# Designing a minibinder against the acyl carrier protein of Dysgonomonas: a residue-by-residue walkthrough

The target is an acyl carrier protein from Dysgonomonas, possibly a single domain of it. The surface addressed here poses a mixed chemical problem. A greasy strip on one target helix (I71, I72, L75, I79) sits among charged and polar neighbours: K78 on the same helix, E69 and E70 just before it, and D14, R15, E32, K33, D34 and E41 elsewhere. A binder has to bury the first group without leaving the second poorly matched.

Structures and outcomes alike come from computational prediction, not measurement, so real binding may differ.

Target sequence: MENKIEDLKRFILDRLCKEEFDIDFSFNVGIEKDLGFYGDEAAELIYYYGKKFEVDTSSFNFKIYFTPEEIIIYLLRKILPCLNPKKKELTIGDLVAGIKAGRLDEEVINASKEIESI

Starting binder, 91 residues: SEEERDERQLELFAEAIKGLSREFLIALLFEALIFLRNVVRRIIFLAEALRASDDDDEVRKAERMLRRKRRQKRVAMKYIAVIEAEIARKS

Modelled complex:
């Protein structure tokens, strides 16, 4: 497990833009909030994460975790905060939980959030 | 068509921002520039990956994504222009 966590951190670091190299990787780091993955790059990250770590992502509800890569949606959410659906946050800890469970879905993520409640 | 939808959305956006203060429009411009910077960085990365790759499958994937990113860049530049024009109108 410890080797898989280091492999996960390396996997994510390899996909970051160079200007974000100095981000600390703790379990509460948000994939979109803190690392800036959204839209197409987030979809690619989840797809290749599932392949590399043998995680079933077929039931992952992408739309509640990640902003679409469309500038009108991006800007409208800044203009009218009430148009922001309440998104859930996906973290490095949640991806680690997915590796442990072999799947990434709402059951796994909710369980991960409860463990981290302290 | 996709282009016709993009133009309708741009027109709606242009009308929606007319009620915003100059200060808010400047903040909105900053957000649009951040979005554009991220798209441009991805274009540069994909263009370099295409030059380095000799794998047909990797080349086709990168070309598809590059076309998508170039479209996203063009659209973002139009939004930036609309925001800039409104800022100028508000003296």
């Amino acid at each position: 497990m410890e080797n898989k966590i280091e492999d996960l951190k390396r996997f994510i670091l390899d996909r970051l833009c160079k200007e974000e190299f100095d981000i600390d990787f703790s379990f509460n780091v948000g994939i979109e909030k803190d690392l800036g993955f959204y839209g197409d790059e987030a979809a690619e990250l989840i797809y290749y994460y599932g392949k590399k770590f043998e995680v079933d992502t077929s039931s992952f509800n992408f739309k509640i975790y990640f902003t679409p890569e469309e500038i009108i949606i991006y800007l409208l959410r800044k203009i009218l905060p009430c148009l922001n659906p309440k998104k859930k946050e996906l973290t490095i800890g949640d991806l680690v939980a997915g590796i442990k469970a072999g799947r990434l879905d709402e059951e796994v993520i909710n369980a991960s959030k409860e463990i981290e409640s302290i | 068509s996709e282009e016709e939808r993009d133009e309708r959305q741009l027109e709606l956006f242009a009308e929606a921002i007319k009620g915003l203060s100059r200060e808010f429009l400047i903040a909105l411009l900053f957000e649009a520039l951040i979005f554009l910077r991220n798209v441009v960085r991805r274009i540069i990365f994909l263009a370099e990956a295409l030059r380095a790759s000799d794998d047909d499958d990797e080349v086709r994937k990168a070309e598809r994504m590059l076309r998508r990113k170039r479209r996203q860049k063009r659209v973002a530049m139009k939004y930036i222009a609309v925001i800039e024009a409104e800022i100028a109108r508000k003296s």

The starting binder is a three-helix protein. Each step below was made on the current lead, meaning the best design up to that point.

## Binder helix 2 facing target residues 69 to 74

Step 1 was F35G, in the middle of binder helix 2. Binding to the target after F35G: reduced, tentatively, by a plain margin. The binder's F35 had packed against the target's Y38, E69, E70, I71 and Y74. With G35, the model placed no clear contact there. The likely reason is size: glycine has no side chain to fill the space a phenyl ring had occupied. The starting design stayed the current lead, with F35 in place.

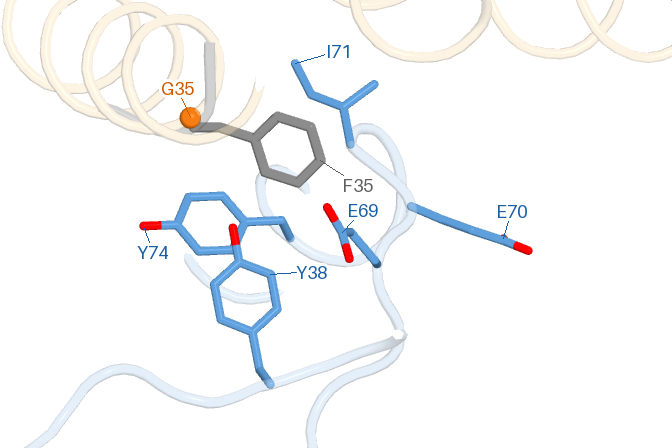
F35G with the old side chain in gray, the new residue in orange and the target's Y38, E69, E70, I71 and Y74 in blue. Each close-up shows one of several predicted models, with close polar atoms joined by dashes; the text goes by what most predictions agree on, which may be fewer bonds.

## Binder helix 3 near target C17 and E41

Step 2 combined E58W/M65K, both on binder helix 3. Introducing E58W/M65K into the binder was predicted to increase its affinity for the target by a large margin. E58 had made no steady contact, whereas W58 packed on the target's C17. M65 had packed on the target's D40, and K65 formed a salt bridge with the target's E41, though it also lay near the like-charged R15. The binding pose shifted as well, and the binder's K69 gave up a salt bridge to D40 for contacts with Y38. Opposite charges meeting at E41 probably helped, but the two substitutions were never separated, so neither can claim the gain. Both were carried forward.

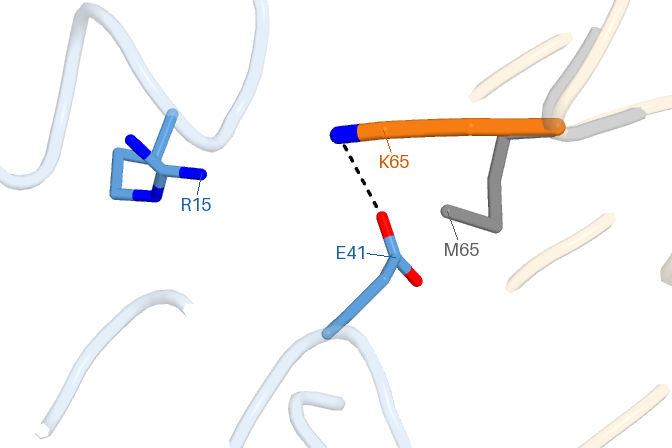
M65K, with the target's R15 and E41.

## Binder helix 2 along target Y38 and L35

Step 3 was N38I, one helical turn past F35. The complex between the target and the N38I variant was predicted to bind more tightly than the current lead. The binder's N38 had made only marginal contact with the target's E32 and Y38, while I38 packed on Y38 and T67. A larger nonpolar side chain probably suits the face of that tyrosine better than an amide that had found no firm partner. I38 joined the lead.

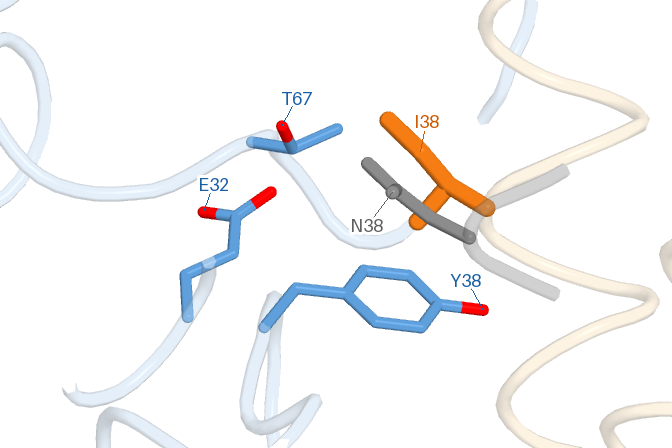
N38I, with the target's E32, Y38 and T67.

Step 4, F45W, came further along the same helix. Per the model, F45W probably left recognition of the target about as it was. Both F45 and W45 packed on the target's L35 and G36, so one aromatic ring had replaced another against the same two residues. That similarity is the simplest explanation. The lead kept F45.

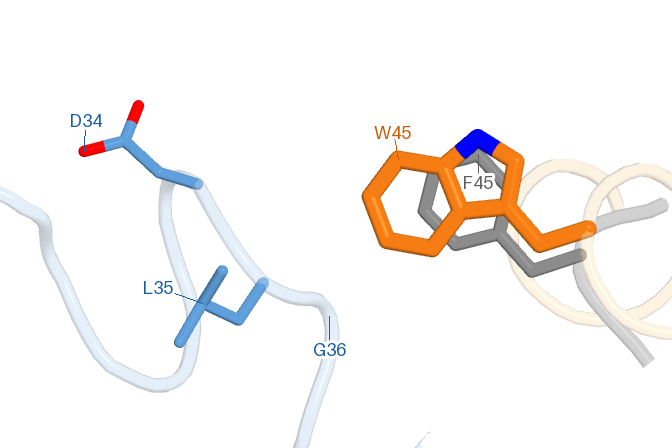
F45W, with the target's D34, L35 and G36.

## Binder helices 1 and 2 over the target's greasy strip

Step 5 joined F13H/I17P/E31K, the first two on helix 1 and the third on helix 2. Binding to the target after F13H/I17P/E31K: greatly reduced, tentatively. F13 had packed on the target's L75, while H13 touched I72, I73 and L76. I17 had only grazed I79, and P17 held no steady contact. E31 had formed a salt bridge with the target's K78 and a hydrogen bond with Y74, and K31 merely lay against K78. The pose shifted too. Placing a positive charge beside K78 is a plausible part of the damage, as is proline within a helix, but the shares can't be divided. None of the three was kept.

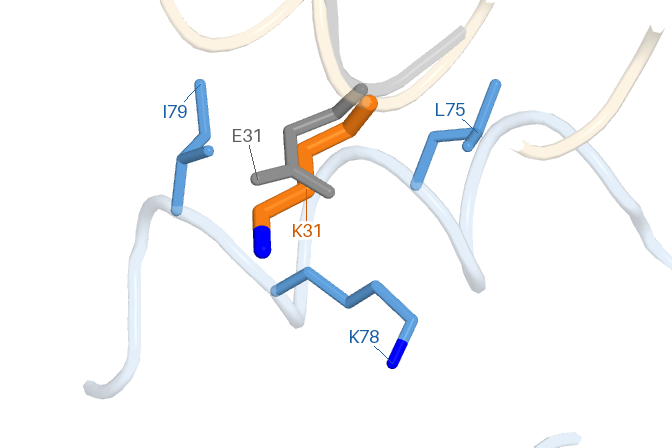
E31K, with the target's L75, K78 and I79.

Step 6 tested a gentler change at the same helix 2 position, E31D. Introducing E31D into the binder was predicted to leave its affinity for the target about unchanged. D31 still packed on the target's K78, but the salt bridge and the hydrogen bond to Y74 were no longer seen. Keeping a negative charge near the lysine may have been enough to offset those losses. E31 stayed in the lead.

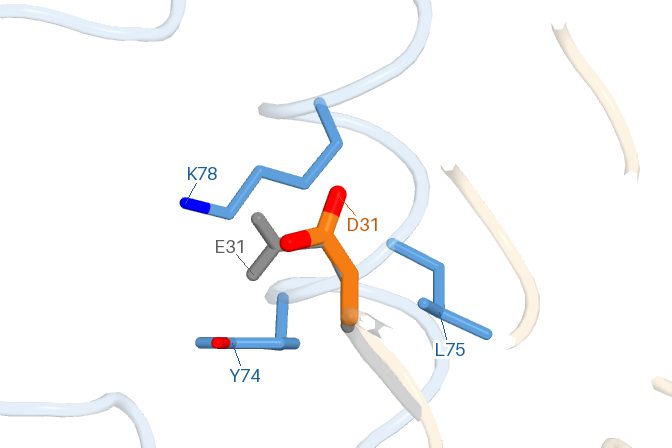
E31D, with the target's Y74, L75 and K78.

Step 7 was Q9L, near the start of helix 1. The complex between the target and the Q9L variant was predicted to bind about as tightly as the current lead. Q9 had packed on the target's I72, and L9 scarcely reached it. Elsewhere, F13 gained I72 and F35 gained E69, while the binder's Q72 lost its hydrogen bonds to Y38 and E69. These gains and losses may have cancelled out. Q9 was retained.

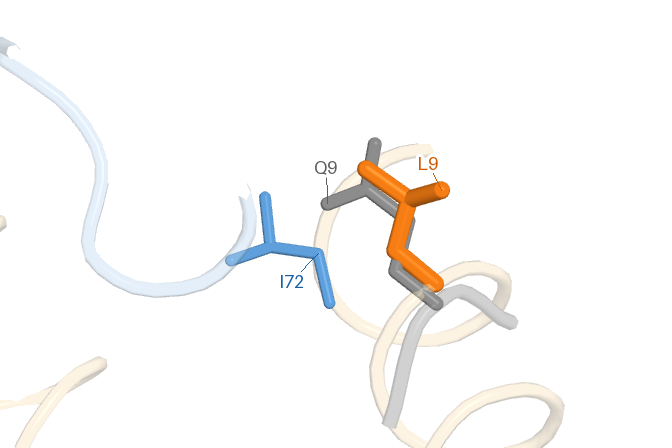
Q9L, with the target's I72.

Step 8 brought together Q9R/R41L/A49F, one substitution on helix 1 and two on helix 2. Per the model, Q9R/R41L/A49F probably impaired recognition of the target badly. R9 actually gained a salt bridge with the target's E70 and still packed on I72, and F49 packed on C17. R41, however, had hydrogen-bonded to the backbone of K33 and D34, and L41 made no steady contact. Losing a polar side chain that had met a polar backbone is a reasonable suspect, though the grouping leaves it unproven. The lead was unchanged.

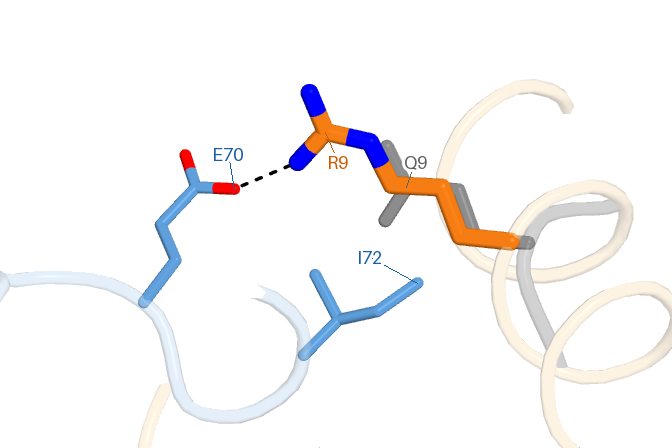
Q9R, with the target's E70 and I72.

Step 9 was A32Q, on helix 2 next to position 31. Binding to the target after A32Q: greatly reduced, tentatively. The small A32 had packed on the target's L75. Q32 touched both I71 and L75, yet the binder's L20 lost I79 and F35 lost E70. A longer, polar side chain probably fits poorly in a tight, greasy spot, even when it touches more residues. A32 stayed.

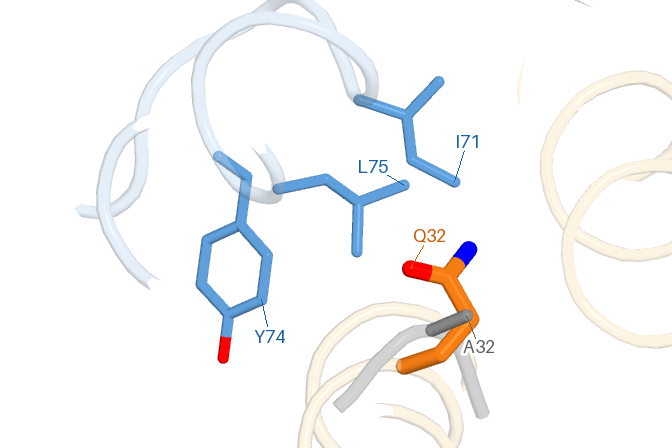
A32Q, with the target's I71, Y74 and L75.

Step 10 paired F13L/Y79H, on helices 1 and 3. Introducing F13L/Y79H into the binder was predicted to leave its affinity for the target about unchanged. L13 packed on the target's I72 and L75, where F13 had met only L75. H79 kept all the contacts of Y79, with I71, I72 and L75. Leucine is still nonpolar and histidine still aromatic, which may be why the strip tolerated the pair. Neither was carried forward.

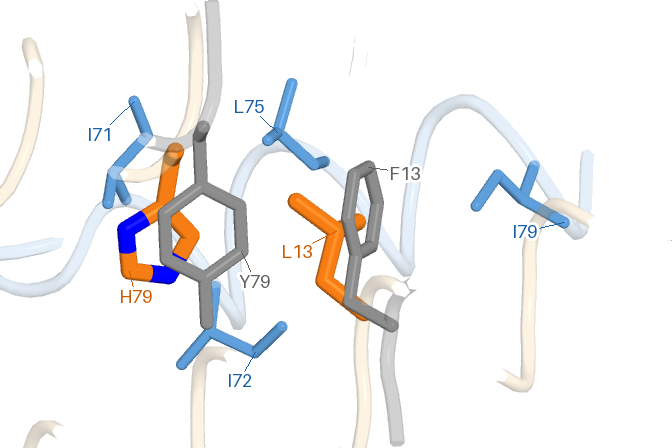
F13L and Y79H, with the target's I71, I72, L75 and I79.

## Binder position 45 at the target's L35

Step 11 returned to helix 2 with F45Q. The complex between the target and the F45Q variant was predicted to bind more tightly than the current lead. The aromatic packing on L35 and G36 gave way to a hydrogen bond from the Q45 side chain to the backbone of the target's L35. A polar side chain can pair with exposed backbone in a way that neither phenylalanine nor tryptophan did here, which probably accounts for the gain. Q45 was carried forward.

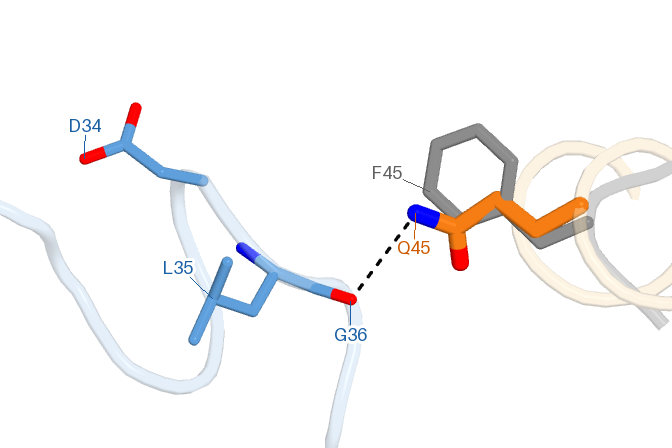
F45Q, with the target's D34, L35 and G36.

## Binder helix 3 facing target Y38, E69 and I71

Step 12 was A76W, on helix 3. Per the model, A76W probably impaired recognition of the target severely. A76 had only brushed the target's I71, whereas W76 packed on I71 and L75 and hydrogen-bonded to Y38. Meanwhile the binder's L28 lost I79, E31 lost its packing on K78 and A32 lost L75. The likely reading is that the bulky ring disturbed neighbours that mattered more than its own new contacts. A76 remained.

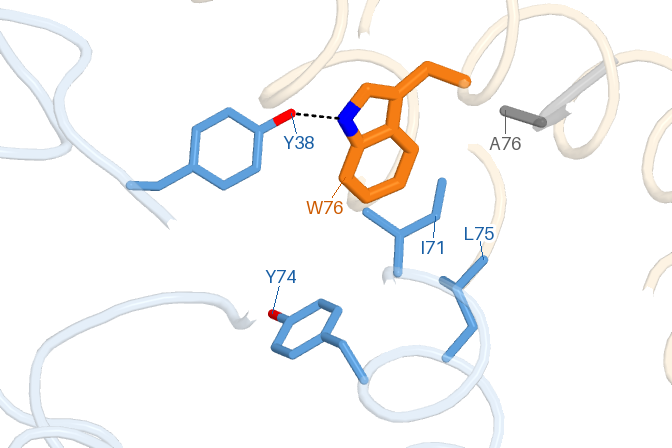
A76W, with the target's Y38, I71, Y74 and L75.

Step 13 was Q72H, one turn earlier on helix 3. Binding to the target after Q72H: about unchanged, tentatively. Q72 had barely met the target's E69 in this lead, and H72 packed on it and formed a hydrogen bond. On the other side, K65 lost a hydrogen bond to the backbone of R15. The contacts don't clearly explain why the local gain brought no benefit. Q72 was kept.

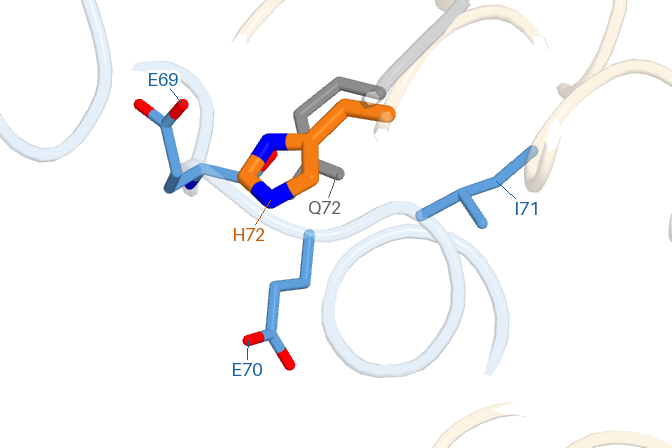
Q72H, with the target's E69, E70 and I71.

## All three binder helices, from target C17 to K78

Step 14 combined A16I/E31D/A62L, one substitution on each helix. Introducing A16I/E31D/A62L into the binder was predicted to increase its affinity for the target. A16 had made no steady contact, and I16 lightly touched L76 and I79. L62 packed on the target's C17, as A62 had. D31 kept its packing on K78 but lost the salt bridge and the bond to Y74, as in step 6. Extra nonpolar surface at 16 and 62 may have contributed, since E31D alone had looked neutral in an earlier lead, but the trio was not taken apart. All three were carried forward.

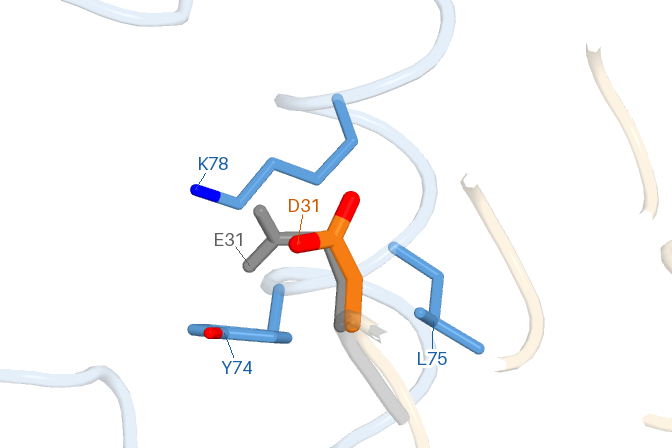
E31D, with the target's Y74, L75 and K78.

Step 15 was F35Y/D57K/Y79H, the first on helix 2 and the others on helix 3. The complex between the target and the F35Y/D57K/Y79H variant was predicted to bind about as tightly as the current lead. Y35 kept the packing of F35 on T67, E70, I71 and Y74 and added a hydrogen bond to the backbone of E69. Position 57 had no steady contact before or after, and H79 lost only I72. Retaining an aromatic ring at 35 probably preserved most of what mattered there. The lead was not altered.

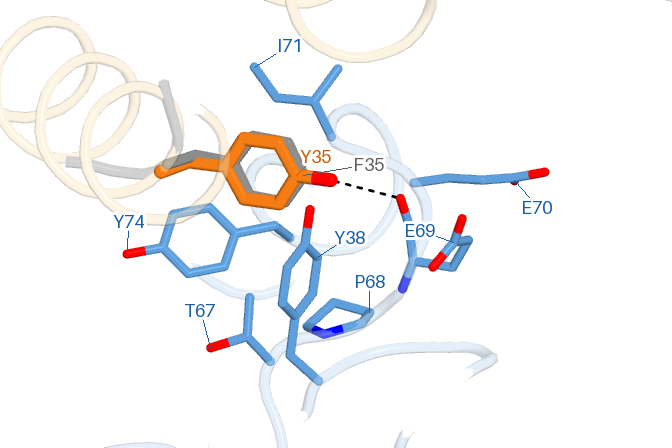
F35Y, with the target's Y38, T67, P68, E69, E70, I71 and Y74.

Step 16 was D31S, on helix 2. Per the model, D31S probably impaired recognition of the target, by a plain margin. S31 still packed on K78, and its own backbone formed a hydrogen bond to Y74. What disappeared was the negative charge beside the lysine, the likeliest cause. D31 stayed.

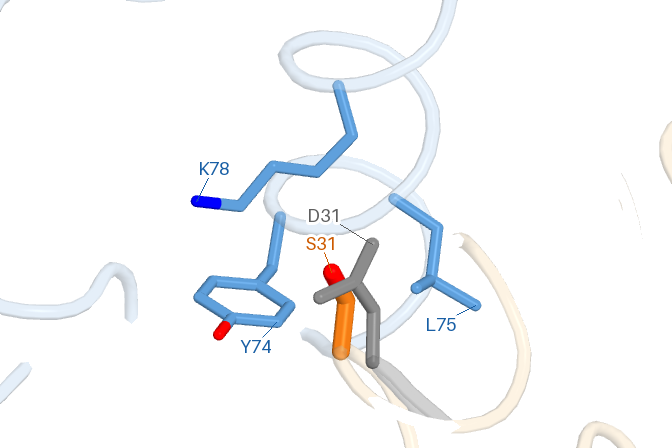
D31S, with the target's Y74, L75 and K78.

## The whole interface, and what this target wants

The overall best was therefore the design from step 14, which carries E58W, M65K, N38I, F45Q, A16I, E31D and A62L. It was predicted to bind far better than the starting binder.

Final binder: SEEERDERQLELFAEIIKGLSREFLIALLFDALIFLRIVVRRIIQLAEALRASDDDDWVRKLERKLRRKRRQKRVAMKYIAVIEAEIARKS

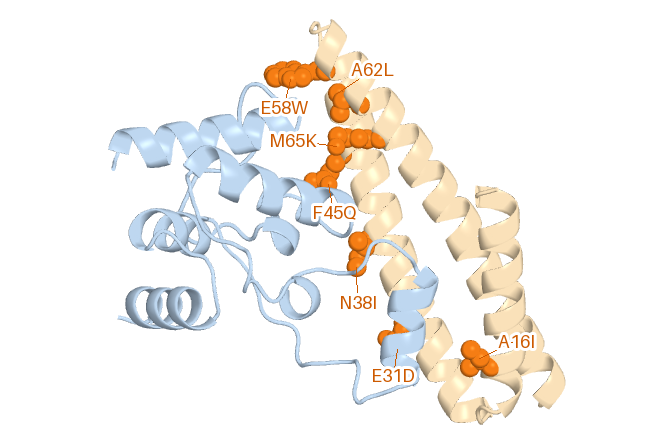
The whole final complex, with the target in pale blue, the binder in pale orange and the side chains that differ from the start as orange spheres.

The predictions favor a nonpolar core over the target's I71, I72, L75 and I79, supplied by the binder's F13, L20, F24, L28, A32 and Y79. Position 35 wants an aromatic side chain: glycine cost binding, while tyrosine, tested in a group, seemed tolerable. Positions 32 and 76 should stay small, since glutamine at 32 and tryptophan at 76 were both predicted to be very harmful despite adding contacts.

Around that core, polarity should match the target. Position 31 favors an acid facing K78, with glutamate and aspartate looking interchangeable, serine worse, and lysine suspect from a grouped step. Position 45 favors a glutamine that reaches the backbone of L35, and position 38 a nonpolar side chain against Y38. On helix 3, W58 near C17 and K65 facing E41 arrived together with a large predicted gain, so they are best kept as a pair. R41, which bonds to the backbone of K33, also looks worth keeping, though its loss was tested only in company.

The broader lesson is that a new contact is not a gain in itself. The predictions favor substitutions that suit their immediate surroundings and leave neighbouring contacts undisturbed.